Q: What is the target, and where is the site?

A: It is Bub3, a mitotic checkpoint protein. The site spans strands and loops near both ends of its chain.

Q: The target sequence is: MSEPQQRKSYLNSQTRCVECYPNKTGFALGSTDGRVAMDFFDQSESSLEKRYSFKCHRLTEDRGRVAYPVNAIAFHSDRHGTFATGGCDGFVYTWDGEKKKRLFQSPRYPTSIAALSFSKDNNLLAVASSYTYESGKIENEPATKIFIRDVNEVEVKPRH

The starting 82-residue minibinder is: MIEISASSSEEAAKVVRSVFGNKNVMSVGDVTIAVLESLNGYIVFIFSSSGSLLFVPFKSLEEAEKFAEKLRKKLKELEKSS

Modelled complex:
């Protein structure tokens, strides 16, 4: 058995979720403060140079920018570098991981995104809309729903 | 578009992960345990609110899943005794 490794998260904030890349070379981390980090299992110089993080799931509200936890990450297995994120702000975004750009913003779901998954054929996206208690108990908690919808090409097709 | 009701966020997340994603992720308290496939085998990835990441490599899925389940059970025992 190889020895276990311990690393400091590339995010300086608390990790909320993890998802492995389709090509199995690395993983994405979502944070409690509206960040995603793209990292690698290999610690070669070339792999370390490819690491990056970005801000997401941050909204302008009454008192300024509010950062929401990123609860879910899902990779589109057929579109190299394309992935989705779901946050406590109720949004799902899709990203071009190679160009580091947002591709699509969903309509706002009733409450926090608790989980995301693409179907095996990538034609459907399952979205769990359920409050995850990031702010403690709340009044009039929205009902927990699972939405299953078609994935349109515009949501996942990388731009040139 | 299909809309399905669920009784809790945990139930909803489990359905989404298992029906579509087939993800092997488990949690006890603030500790998350995930079995990830790598190019050369499998990694049990462990993290908590402390910000540290632990990577435990395995050659097979069966070994990784056995380790993850054993760890989950031991964490459950410790949670009960505190």
């Amino acid at each position: 058995m190889s020895e276990p490794q311990q690393r400091k998260s590339y995010l300086n904030s608390q990790t909320r979720c993890v998802e492995c890349y389709p090509n199995k070379t690395g993983f994405a981390l979502g944070s409690t403060d509206g960040r995603v980090a793209m990292d690698f299992f290999d610690q070669s110089e070339s792999s370390l140079e490819k690491r990056y993080s970005f801000k997401c799931h941050r909204l302008t509200e009454d008192r300024g920018r509010v950062a929401y936890p990123v609860n879910a990450i899902a990779f589109h297995s057929d579109r190299h570098g394309t992935f989705a994120t779901g946050g406590c702000d109720g949004f799902v975004y899709t990203w071009d991981g190679e160009k580091k750009k947002r591709l699509f913003q969903s309509p706002r779901y009733p409450t926090s995104i608790a989980a995301l998954s693409f179907s095996k054929d990538n034609n459907l996206l399952a979205v769990a809309s359920s409050y995850t208690y990031e702010s403690g108990k709340i009044e009039n908690e929205p009902a927990t729903k699972i939405f299953i919808r078609d994935v349109n090409e515009v949501e996942v097709k990388p731009r040139h | 578009m299909i809309e399905i009701s669920a009784s809790s966020s945990e139930e909803a997340a489990k359905v989404v992960r298992s029906v579509f994603g087939n993800k092997n992720v488990m949690s006890v308290g603030d500790v998350t345990i995930a079995v990830l496939e790598s190019l050369n085998g499998y990694i049990v990835f462990i993290f908590s609110s402390s910000g540290s990441l632990l990577f435990v490599p395995f050659k097979s899925l069966e070994e990784a899943e056995k380790f993850a389940e054993k760890l989950r059970k031991k964490l459950k025992e410790l949670e009960k005794s505190s």

How do they meet?

A: The binder's first and fifth strands pair with Bub3 strands, while its first helix and other strands rest against largely hydrophobic surfaces. All structures and effects here come from computational prediction and may not reflect real binding.

Q: The first candidate is L36I. Binder Leu36, in the third strand, touches target Cys20. Is predicted binding up, down or flat?

A: Down. Ile36 keeps Cys20 and adds Val18, but binder Phe45 loses target Leu29. The branched side chain may disturb neighbouring packing.

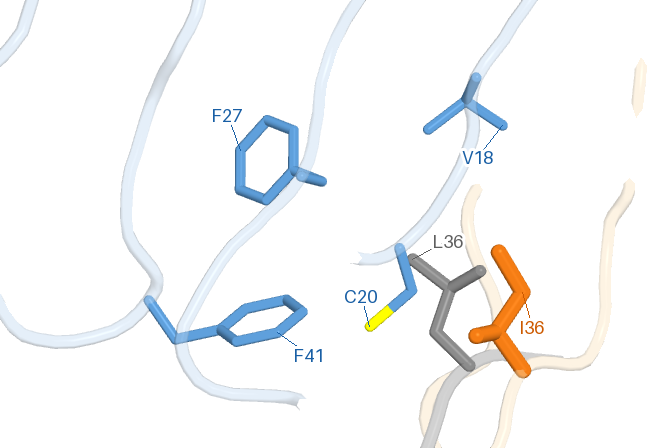
L36I near target Val18 and Cys20, with the old side chain gray, the new one orange and target residues blue. Only one of the repeated predictions is pictured each time, with dashes for its possible hydrogen bonds; some don't hold up in repeat predictions, and the text doesn't count them.

Q: Take E3V, A34I and L53Y. Binder Glu3 touches target Phe147, Ala34 grazes Val18, and Leu53 pairs backbones with Arg7 and touches Ser9. Is this bad news for predicted binding?

A: Neither good nor bad. Val3 adds Lys145, Ile34 rests on Val18, and Tyr53 gains contacts, including a hydrogen bond to target Asp39. These bring no net benefit, so the parent sequence stays.

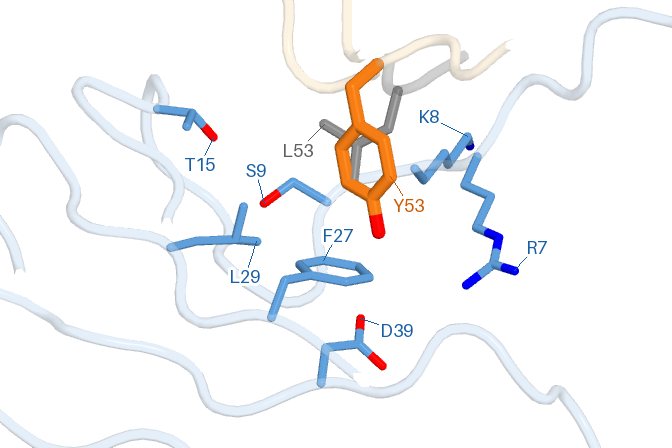
L53Y with target Arg7, Ser9, Phe27 and Asp39.

Q: Binder Ser49, in a loop, touches target Gln14. What does S49G do to predicted binding?

A: It strengthens it, and S49G enters the parent sequence. Gly49 hardly reaches Gln14, so the benefit may come from glycine letting the loop turn more easily.

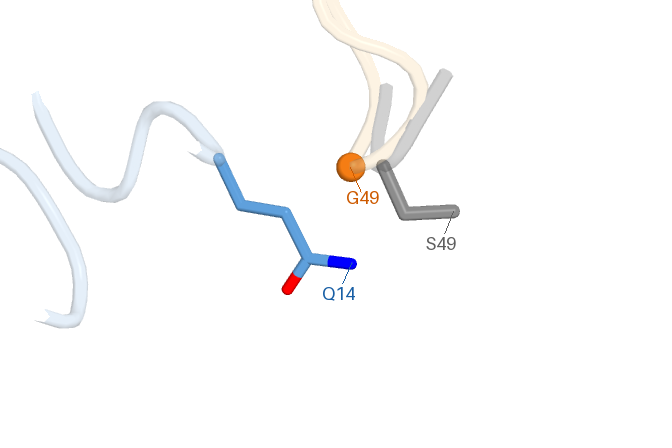
S49G beside target Gln14.

Q: Binder Ser9, in the first helix, makes a backbone hydrogen bond to target Ser130. Is Bub3 predicted to be held less tightly after S9Q?

A: No, about equally tightly. Gln9 trades that bond for packing against Ala114, Ser130 and Thr132, apparently an even exchange here. Ser9 stays.

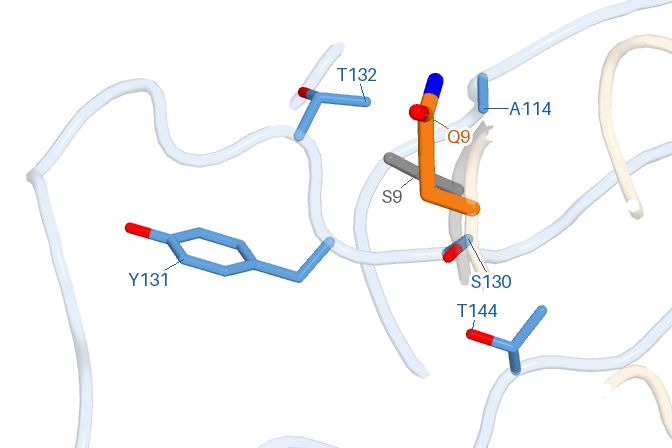
S9Q with target Ala114, Ser130 and Thr132.

Q: Binder Glu37 forms a salt bridge with target Lys24, and Leu54 touches Gln6. Which way do E37N and L54I move predicted binding?

A: It stays about put, and neither is kept. Both residues still touch their partners, though neutral Asn37 loses the salt bridge, which may therefore be dispensable.

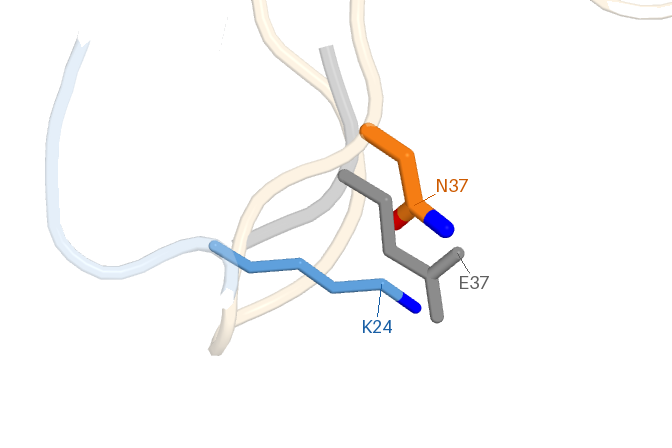
E37N beside target Lys24.

Q: Evaluate S9K with F47Y. Binder Ser9 bonds to target Ser130, and Phe47, in the fourth strand, lies along Thr15 to Val18.

A: Predicted affinity decreases. Lys9 touches Ser130 and Thr132 without the hydrogen bond, while Tyr47 keeps the same neighbours. The new charge or the added hydroxyl could be responsible.

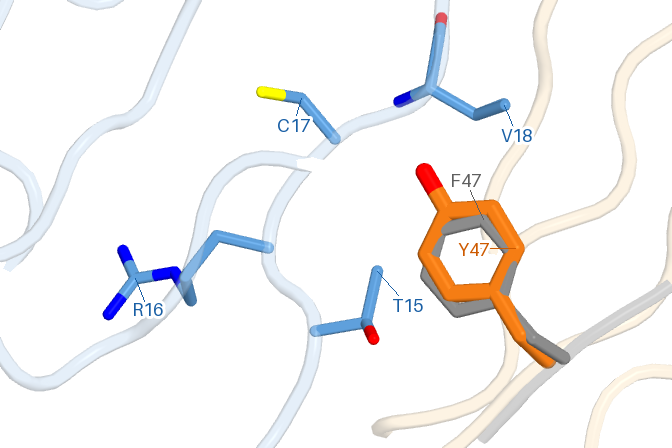
F47Y with target Thr15, Arg16, Cys17 and Val18.

Q: Binder Leu53, in the fifth strand, pairs with target Arg7 and touches Ser9. With L53I, is predicted binding up, down or flat?

A: Far down. Ile53 keeps both and adds Leu29, but binder Phe55 and Pro57 lose contacts with Bub3's N-terminus. Branching next to the backbone may shift this strand.

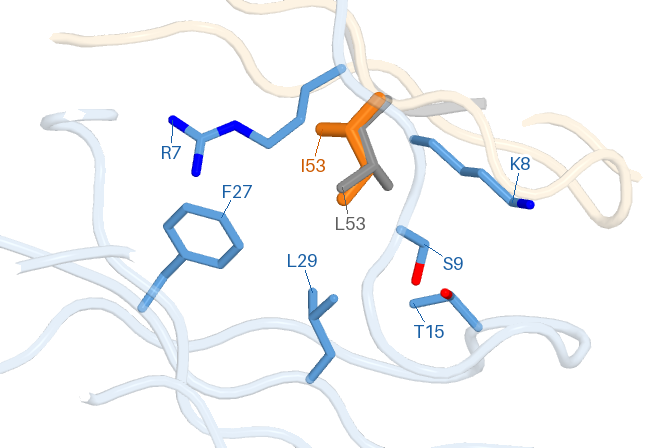
L53I with target Arg7, Ser9 and Leu29.

Q: Binder Phe20, just past the first helix, nestles among target Ser117, Phe118, Ser119, Leu124 and Ala126. Is F20L bad news for predicted binding?

A: Yes, very bad. The binder can no longer be placed reliably. Leucine is hydrophobic too, but probably cannot fill the space as the broad, flat ring does.

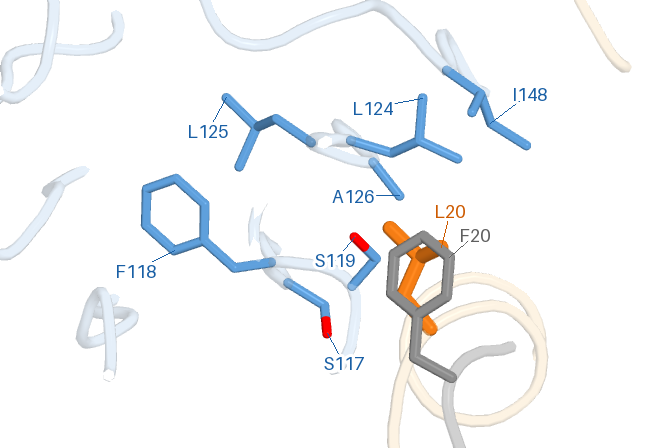
F20L with target Ser117, Phe118, Ser119, Leu124 and Ala126.

Q: Binder Arg17 grazes target Ala114 and Ala115, Phe20 fills that same pocket, and Phe45 covers Val18, Phe27 and Leu29. What do R17Q, F20A and F45K do to predicted binding?

A: They weaken it greatly, leaving the pose uncertain. Losing Phe20 might suffice, and lysine seems ill suited to Phe45's hydrophobic patch, but the effects cannot be separated.

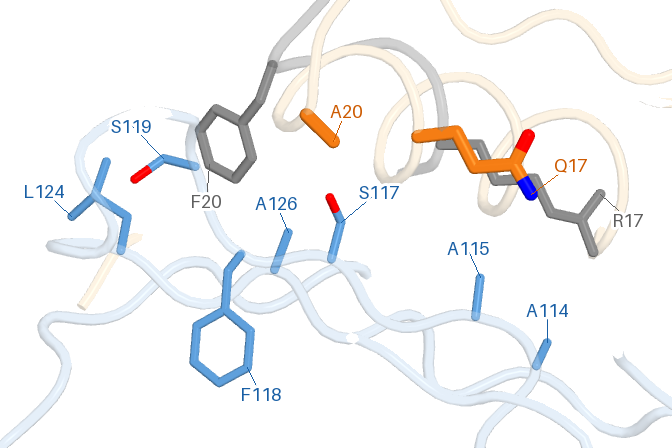
F20A and R17Q with target Ala114, Ala115, Phe118 and Leu124.

Q: Binder Met1 touches target Phe147 and Arg149. Does M1N loosen the predicted grip?

A: No, it is about as tight. Asn1 gives up Phe147 but hydrogen-bonds to the backbone of Asp150, so this end seems tolerant. Met1 stays.

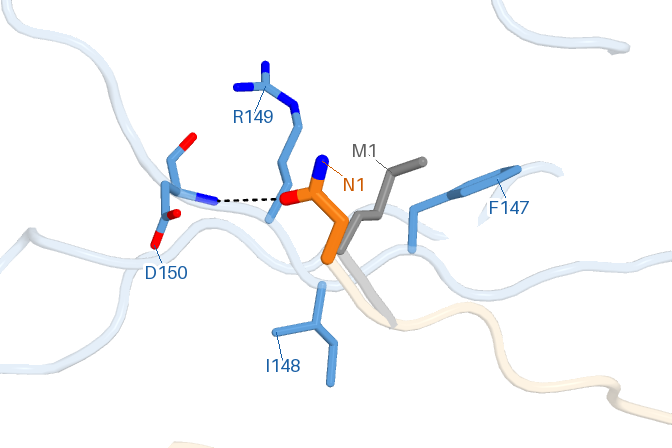
M1N with target Phe147, Arg149 and Asp150.

Q: Binder Ile2 pairs with target Ile148, Ala13 grazes Ala114, Ala115 and Ala128, and Ile43 touches Met1 and Phe41. Where do I2W, A13L and I43M send predicted binding?

A: Sharply downward, with no dependable placement. Tryptophan and leucine add bulk where there may be little room, though no single edit can be blamed.

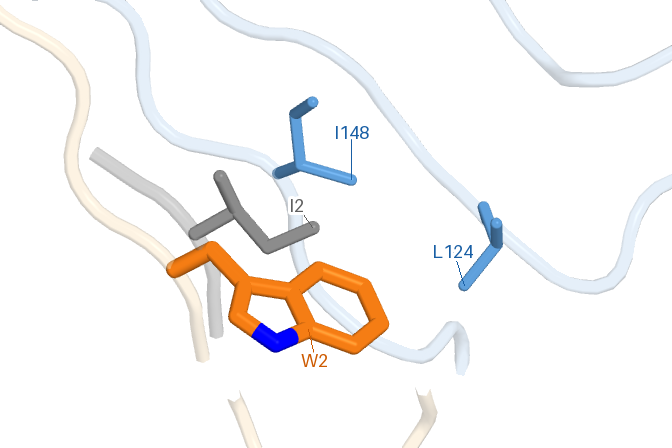
I2W with target Leu124 and Ile148.

Q: Evaluate A6Y with S38V. Both are loop edits: binder Ala6 pairs with target Thr144, and Ser38 touches Phe41.

A: Predicted affinity falls steeply. Both keep their partners and Tyr6 adds Ile146, but binder Phe47 slides off target Arg16, Cys17 and Val18. The extra bulk may displace the binder.

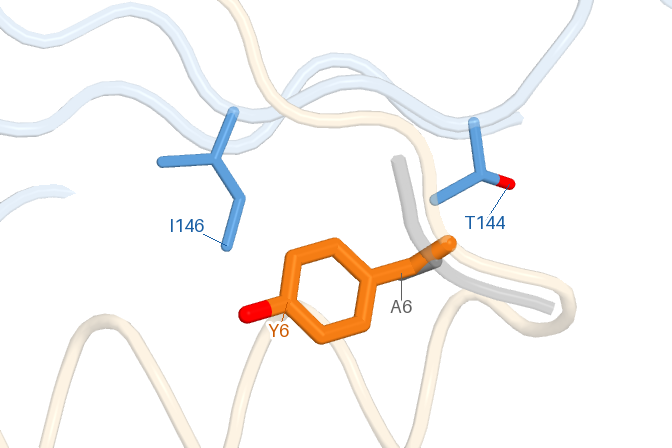
A6Y with target Thr144 and Ile146.

Q: Binder Ile2 pairs with target Ile148, while Phe55 pairs with Gln5 and touches Met1, Arg7, Phe27 and Phe41. With I2Y and F55N, is predicted binding up, down or flat?

A: Down. Both backbone pairings survive, but small, polar Asn55 loses the ring's packing. That is a plausible cause, although Tyr2 may contribute.

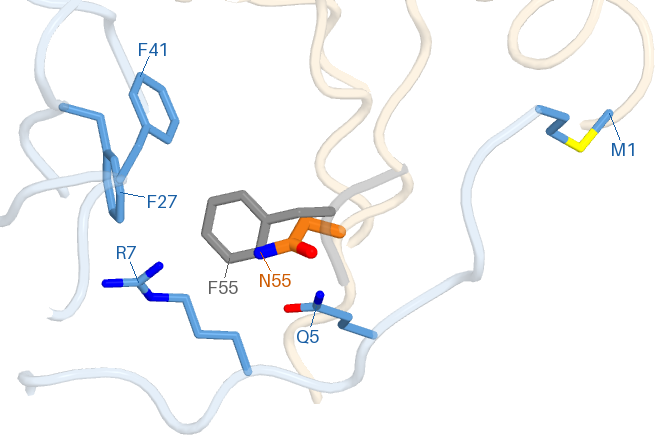
F55N with target Gln5, Arg7, Phe27 and Phe41.

Q: Binder Glu3 touches target Phe147, Ala6 pairs with Thr144, and Phe45 covers Val18, Phe27 and Leu29. Are E3R, A6E and F45L bad news for predicted binding?

A: Yes, very bad, and no trustworthy pose emerges. Arg3 might repel target Lys145, Glu6 might crowd its loop, or Leu45 might underfill its patch.

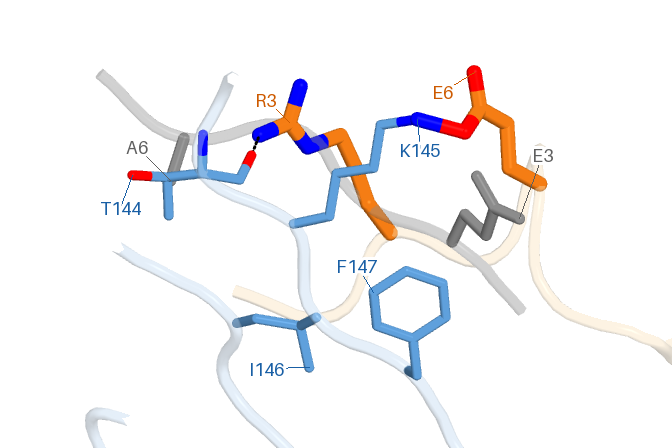
E3R and A6E with target Thr144, Lys145, Ile146 and Phe147.

Q: Binder Arg17 only brushes target Ala114 and Ala115, as Ala34 does Val18. What do R17N and A34V do to predicted binding?

A: They strengthen it, and both join the parent sequence. Asn17 skims Ala115 and Leu116, Val34 rests on Val18, and binder Leu36 and Phe45 gain contacts. Fuller hydrophobic packing may help, but neither edit is tested alone.

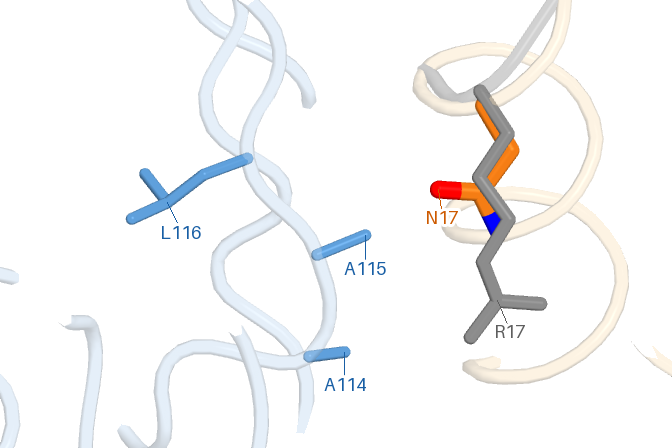
R17N with target Ala114, Ala115 and Leu116.

Q: Binder Ala13 grazes target Ala114, Ala115 and Ala128. Leu53 pairs with Arg7 and now touches Ser9, Phe27 and Leu29, while Leu54 touches Gln6. Is Bub3 predicted to be held less tightly after A13S, L53F and L54F?

A: No, more tightly, and all three are kept. Ser13 and Phe54 retain their neighbours. Phe53 adds packing on Arg7 and leaves Leu29, which binder Phe47 picks up. The rings may fit better together, but the credit cannot be divided.

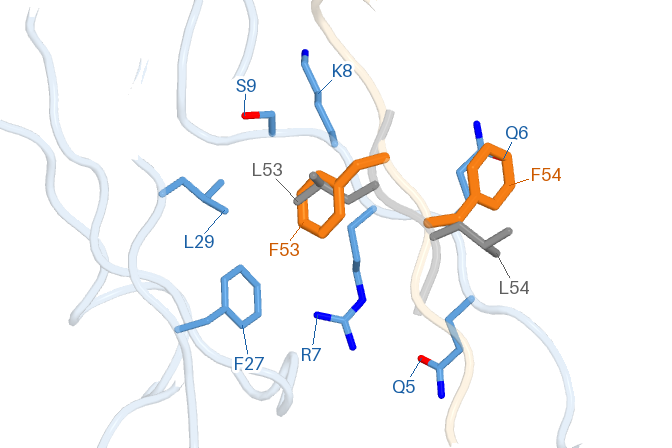
L53F and L54F with target Gln6, Arg7, Ser9 and Phe27.

Q: In this parent sequence, binder Ser9 still bonds to target Ser130. Which way does S9Q move predicted binding now?

A: Downward. Gln9 makes the same trade as before, but binder Phe47 loses target Leu29, and Ser50 and Ser52 lose contacts too. A previously neutral edit seems to disturb the newer packing.

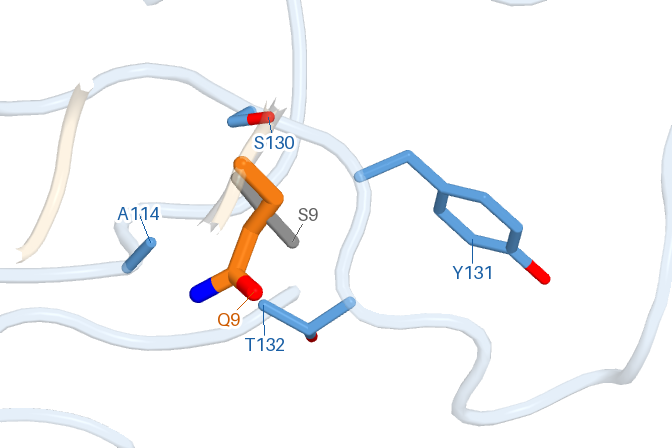
S9Q with target Ala114, Ser130, Tyr131 and Thr132.

Q: Evaluate G51I with S52L. Binder Gly51 pairs backbones with target Ser9, and Ser52 touches Gln6.

A: Predicted affinity drops sharply. Ile51 has no stable contact, and Leu52 takes over the pairing with Arg7, touching Phe27 and Leu29. The strand appears to slip by one residue, perhaps because the turn needs glycine.

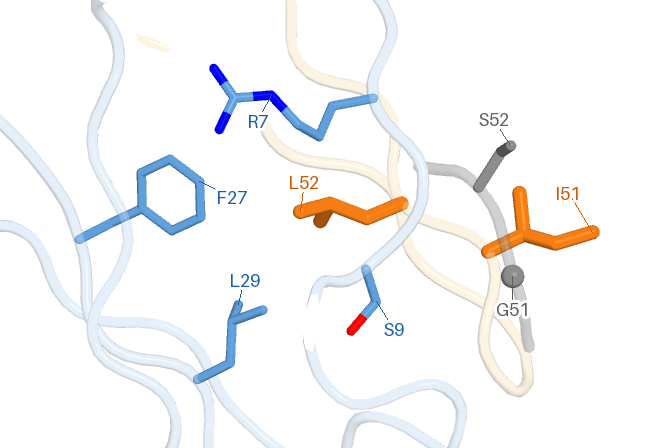
S52L and G51I with target Arg7, Ser9, Phe27 and Leu29, the old binder laid onto the new pose.

Q: Which design comes out best?

A: The one carrying A13S, R17N, A34V, S49G, L53F and L54F. It is predicted to bind far better than the start, with a confidently modelled interface.

Its sequence is: MIEISASSSEEASKVVNSVFGNKNVMSVGDVTIVVLESLNGYIVFIFSGSGSFFFVPFKSLEEAEKFAEKLRKKLKELEKSS

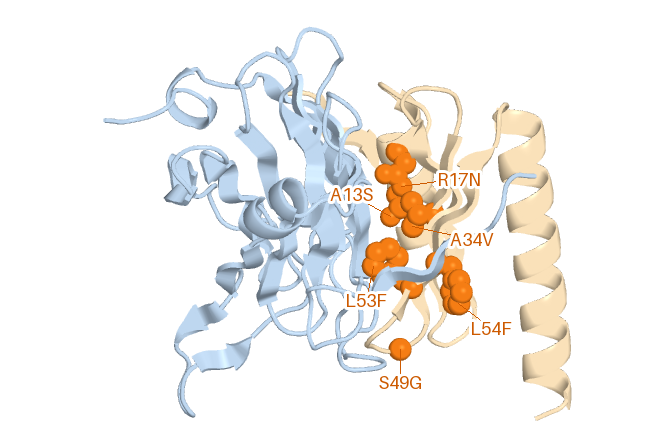
The whole final complex, with Bub3 pale blue, the binder pale orange and side chains that differ from the start as orange spheres.

Q: What does Bub3 want from a binder?

A: The predictions favor two intact strand pairings: binder positions 2, 4 and 6 along target Ile148, Ile146 and Thr144, and positions 51, 53 and 55 along target Ser9, Arg7 and Gln5.

Binder Phe20, beside target Phe118 and Leu124, has the clearest support, since even leucine fares very poorly. Phenylalanines at binder 45, 47, 53 and 55 cover the surface around target Val18, Phe27, Leu29 and Phe41, helped by Val34 and Leu36, though their individual shares are less certain. Glycine suits binder 49 and probably 51, and small residues look safest at 6, 9 and 13.

The predictions argue against isoleucine at binder 36 or 53, shrinking the rings at 20, 45 or 55, and adding bulk to the turn at 51 and 52.